Interviewer: The target is a beta/gamma crystallin from Rhodobacterales.

Target sequence: MKLNVKTLALVALATCAAVPASANTFLGARMAADTSDVDIISVPGPALVREVRFCVVNCAVHFGDVDVRFAIGTSQDLPVRRIVRPGNCTNWLDLRGPVRNIDEIRFRYQTIVNAGPQAIVTAHGR

Starting minibinder: DQQRQNMRNMQAMVQYMMTGKPPPGYVSKDGSFAPAKQQYDDDDDDAGRFARRLQRLLREYARQ

Designer: Every structure and binding outcome here is computed, and none is measured.

Interviewer: What happens with A34->T/A47->P in the binder?

Designer: Predicted affinity is far lower. Originally A34, in a binder strand, rests on target P44, and A47, in the second helix, meets target R53 and H124. The variant has no reliable placement on the target, so neither swap can be singled out.

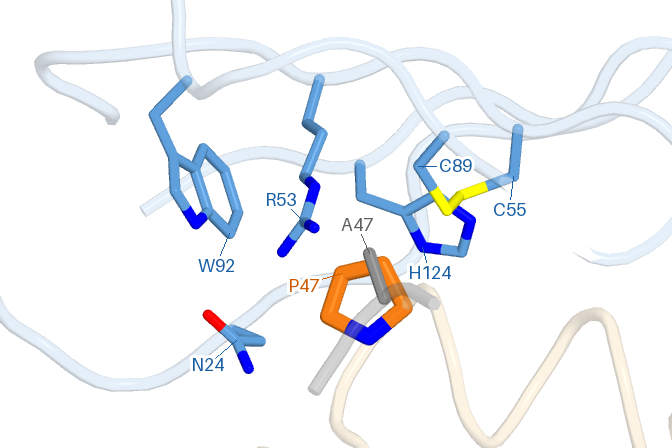
A47->P is shown near target R53, W92 and H124, with the old side chain gray, the new one orange and target residues blue. Only one of the repeated predictions is pictured each time, with dashes for its possible hydrogen bonds; only those that persist from model to model count as bonds in the text.

Interviewer: And M13->Q/S32->N?

Designer: This comes out far behind in the prediction, with no dependable pose. M13, in the first helix, lies against target F26, A29 and T122, while strand residue S32 touches target I41 and hydrogen-bonds to the backbone of target S42. Either a polar group on a greasy patch or extra bulk in the strand could be responsible.

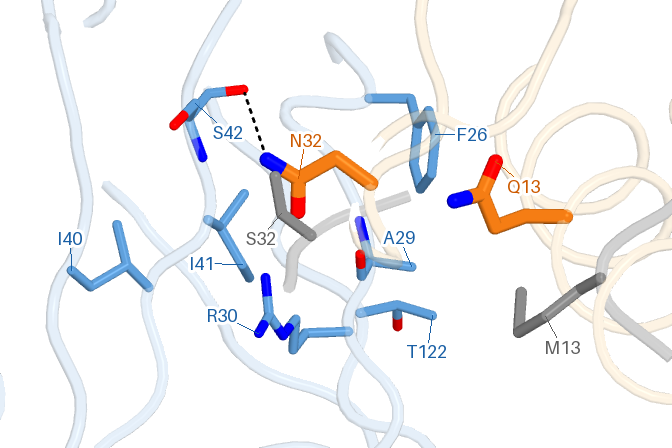
S32->N and M13->Q are shown with target F26, A29, I41, S42 and T122.

Interviewer: How about D41->A/A47->P?

Designer: Predicted affinity is higher, making this the best design so far. Loop position 41 keeps its backbone hydrogen bond to target N24, which needs no particular side chain. P47 adds target W92 to R53 and H124, and proline rings often sit well against aromatics. Binder M13 loses target F26, and binder Q55 a hydrogen bond to target N58. The swaps share the credit, though the result casts suspicion on A34->T in the first variant.

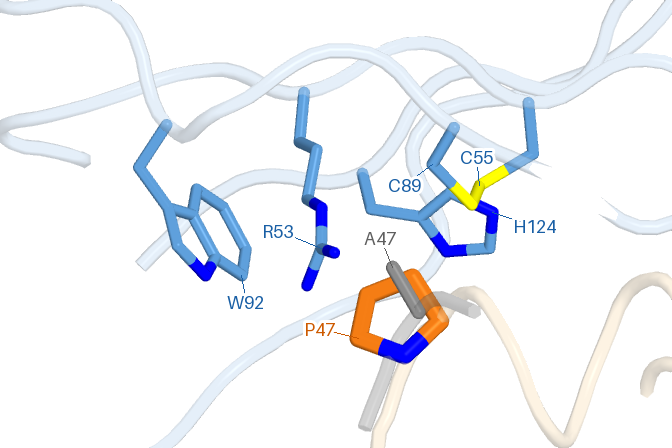
A47->P is shown beside target R53, W92 and H124.

Interviewer: Building on that, what does D43->N do?

Designer: Predicted affinity is essentially unchanged, so D43 stays. This loop aspartate only grazes target N24, and asparagine makes no lasting contact, suggesting the charge matters little.

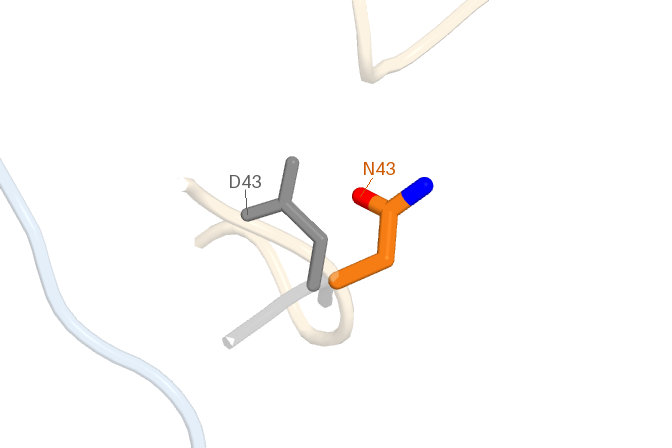
D43->N is shown with no target residue near enough to draw.

Interviewer: What about Q38->E?

Designer: It is predicted to weaken binding. Loop residue Q38 hydrogen-bonds to target T25 and lies against target L27 and A47. Glutamate meets only target P46, and binder Y40 loses its hold on target T25 and L48. Trading a neutral amide for a charge seems to unsettle the surrounding loop.

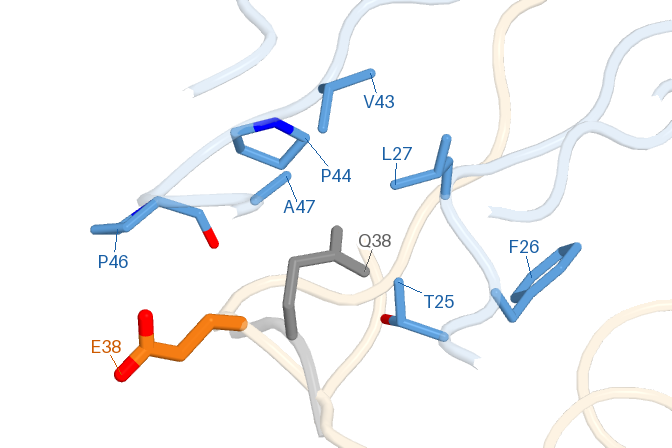
Q38->E is shown among target T25, L27, P46 and A47.

Interviewer: And S32->D/Y40->N?

Designer: The pair falls far behind in the prediction and finds no convincing pose. It alters the serine that bonds to target S42 and removes the tyrosine that leans on target T25 and L48 and bonds to the latter's backbone. Asparagine probably cannot match that reach, but either swap could be the cause.

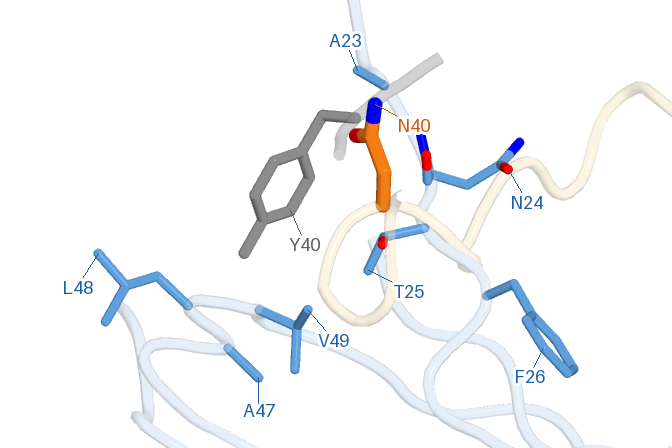
Y40->N is shown near target A23, T25 and L48, with the variant laid onto the earlier pose.

Interviewer: What comes of L54->N?

Designer: It comes out about level in the prediction and is not kept. The second helix gives up leucine's contact with target V57, and the pose shifts. Binder Q38 now bonds to the backbone of target L48 instead of T25, and binder F50 reaches target A23. New contacts may offset the lost ones.

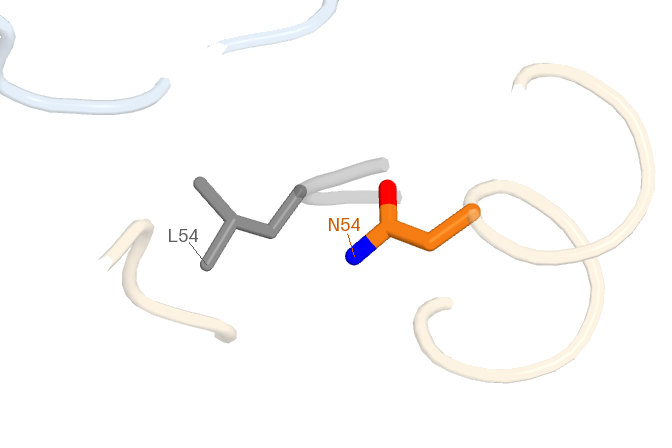
L54->N is shown with the old binder laid onto the new pose and no target residue close enough to draw.

Interviewer: How does Q39->H/A51->L fare?

Designer: Predicted affinity is lower. Loop position 39 keeps its backbone bond to target T25. In the second helix, leucine extends alanine's contacts with target C55 and G87 to V57, N88 and C89. However, binder R52 leaves target G87 and binder Q38 leaves target L27. Crowding is plausible, though histidine may contribute.

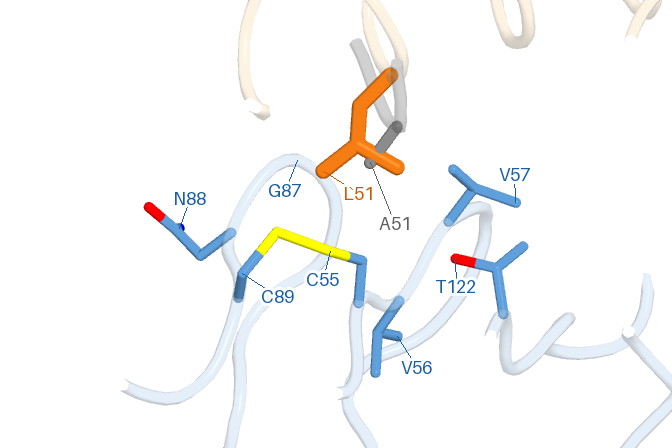
A51->L is shown against target C55, V57, G87, N88 and C89.

Interviewer: And G48->L?

Designer: That is predicted to strengthen binding, and it becomes the best design so far. Glycine in the second helix hardly reaches target C55, G87 and C89. Leucine settles onto target N88 and C89, and binder R52 gains a hydrogen bond to the backbone of target G87. It likely fills unused space, and leucine also favors a helix more than glycine does.

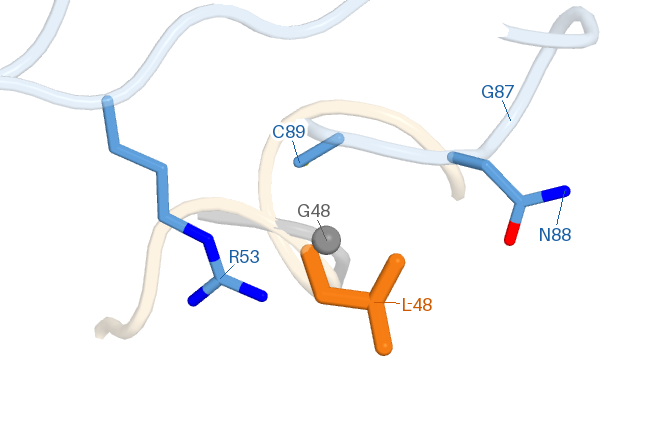
G48->L is shown beside target G87, N88 and C89.

Interviewer: With leucine in place, what about F33->M/L58->D?

Designer: Predicted affinity drops sharply, and no trustworthy pose emerges. F33 packs against target F26 and pairs its strand backbone with target A29. Binder L58 just brushes target V57, N58 and I120. Losing the ring or placing a charge near nonpolar residues could each hurt.

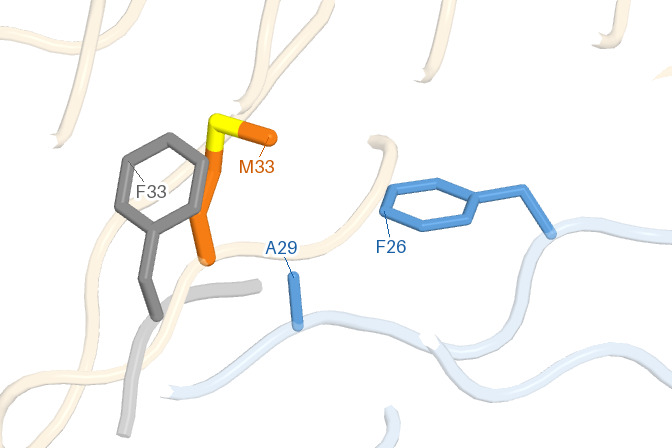
F33->M is shown with target F26 and A29.

Interviewer: What does P47->D do?

Designer: It lands far behind in the prediction. Aspartate keeps proline's contacts with target R53, W92 and H124, and adds a salt bridge to R53 and hydrogen bonds to target N24 and H124. Those contacts don't explain the loss. Perhaps stripping water from the charge costs more than the new bonds repay.

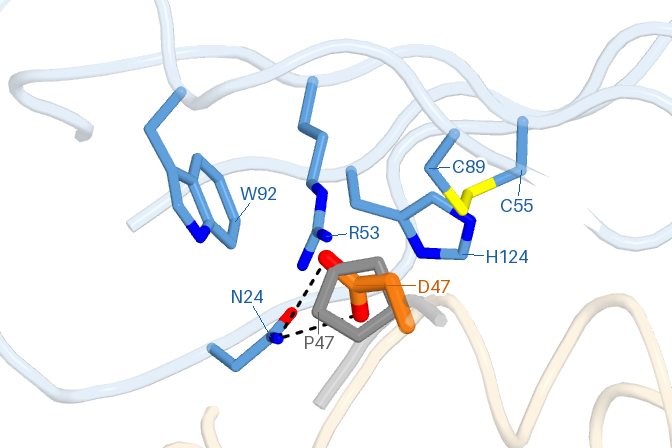
P47->D is shown among target N24, R53, W92 and H124.

Interviewer: And L48->F?

Designer: Predicted affinity is lower. Phenylalanine touches the same target N88 and C89, and binder M13 gains target I120, but binder R52 loses its bond to target G87. With leucine ahead of both glycine and phenylalanine, the site seems to suit a medium-sized side chain.

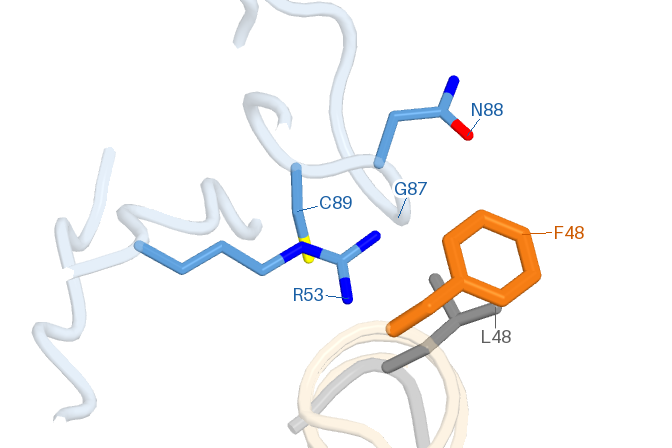
L48->F is shown next to target G87, N88 and C89.

Interviewer: How about M13->I?

Designer: This comes out ahead in the prediction and is the new best design so far. Methionine at this point touches only target A29, whereas isoleucine reaches target F26 too. Binder L58 also settles on target V57, although binder K29 leaves target S42. A branched, less flexible side chain may fit this nonpolar patch more snugly.

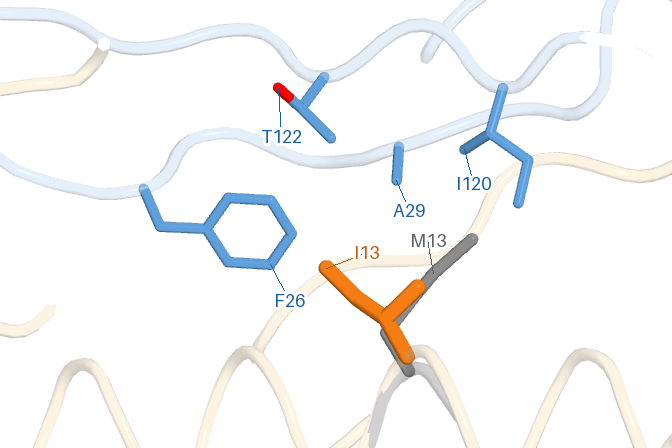
M13->I is shown with target F26, A29, I120 and T122.

Interviewer: From there, what about S32->I/P47->T?

Designer: The pair is predicted to weaken binding greatly, leaving no credible pose. Isoleucine lacks serine's hydroxyl for bonding to target S42, and threonine replaces the ring lying against target R53, W92 and H124. Their effects cannot be separated.

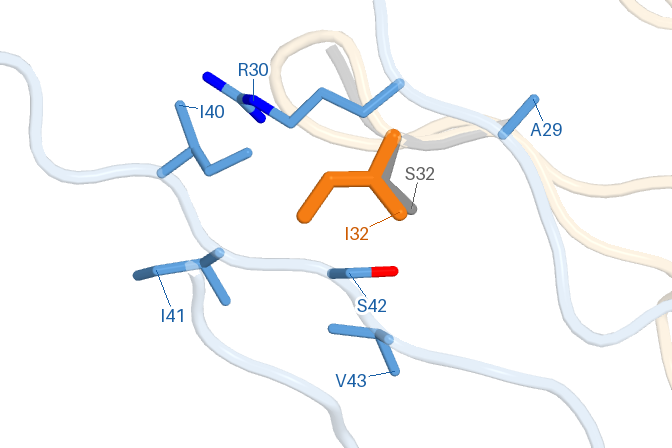
S32->I is shown near target R30, I41 and S42.

Interviewer: And F50->L?

Designer: Predicted affinity is much lower. From the second helix, F50 spans target F26, T122 and H124, while leucine holds no stable contact. Binder I13 also loses target A29, and binder L58 loses target V57. Being hydrophobic is apparently not enough without the ring's reach and shape.

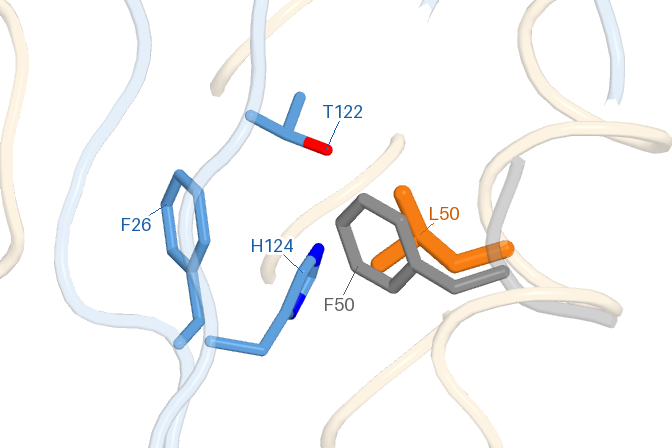
F50->L is shown facing target F26, T122 and H124.

Interviewer: What happens with Q39->M?

Designer: Predicted binding stays about the same, and Q39 remains. Both residues bond to target T25 through their own backbone, which probably leaves the side chain some freedom.

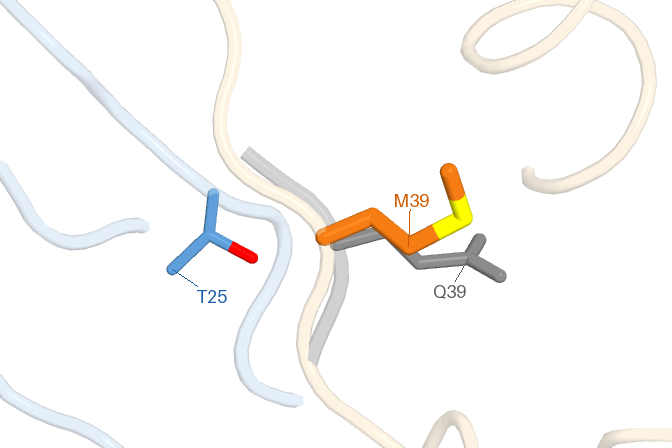
Q39->M is shown beside target T25.

Interviewer: How does Q38->R/F50->Y do?

Designer: The prediction puts it far behind. Arginine touches target T25 and bonds to the backbones of target F26, L27 and P44, but gives up glutamine's bond to T25. Tyrosine keeps only target H124, and binder R52 loses its bond to target G87. The added hydroxyl may displace the ring, though arginine could share the blame.

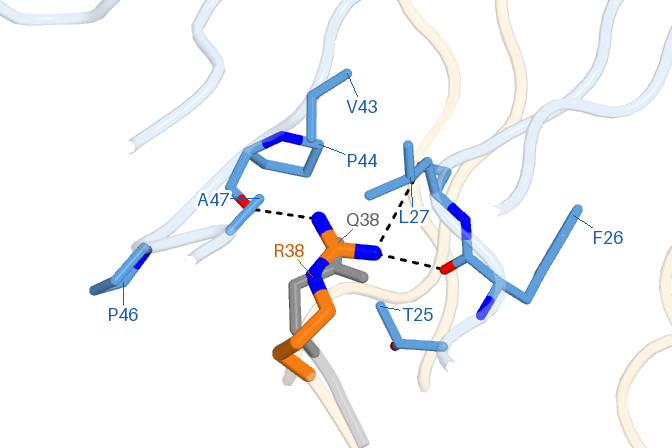
Q38->R is shown among target T25, F26, L27 and P44.

Interviewer: And S32->M/P47->D?

Designer: Predicted affinity falls steeply, with no reliable pose. Methionine removes the hydroxyl beside target S42, and aspartate again puts a charge by target W92. P47->D alone is already very costly in the prediction, so this says little about methionine.

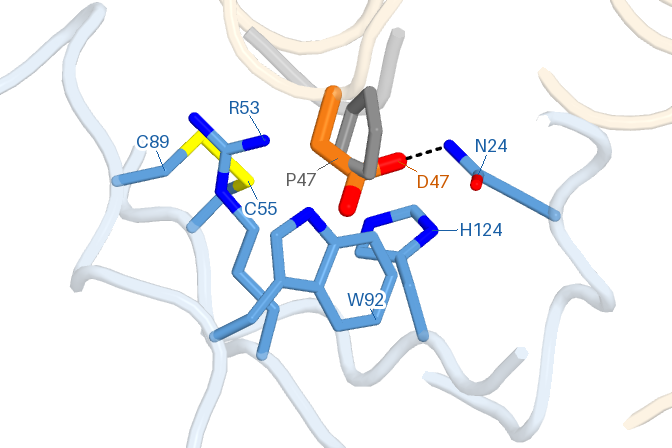
P47->D is shown with target N24, R53, W92 and H124.

Interviewer: Which design is best overall?

Designer: The one carrying M13->I/D41->A/A47->P/G48->L. It has a confidently modelled interface and comes out far ahead of the start in the prediction.

Its sequence: DQQRQNMRNMQAIVQYMMTGKPPPGYVSKDGSFAPAKQQYADDDDDPLRFARRLQRLLREYARQ

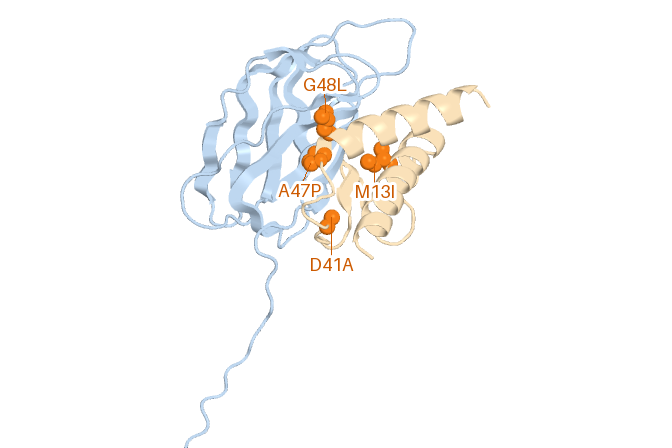
The final complex shows the target in pale blue, the binder in pale orange and side chains that differ from the start as orange spheres.

Interviewer: What does this target want from a binder?

Designer: The predictions favor nonpolar cover for target F26 from binder I13, F33 and F50, with F50 also reaching target T122 and H124. Along the second helix, they favor proline at 47 against target W92 and leucine at 48 against target N88 and C89.

In the strand and loop, they favor neutral Q38 at target T25 and backbone bonds to target N24, T25 and A29. S32, F33, A34, Y40 and A51 look worth keeping, though each changes only alongside another swap. Positions 39, 43 and 54 appear more tolerant.

The predictions disfavor acidic side chains at 38 and 47, phenylalanine at 48 and leucine at 50. They also show that extra contacts, even a salt bridge, need not raise predicted affinity.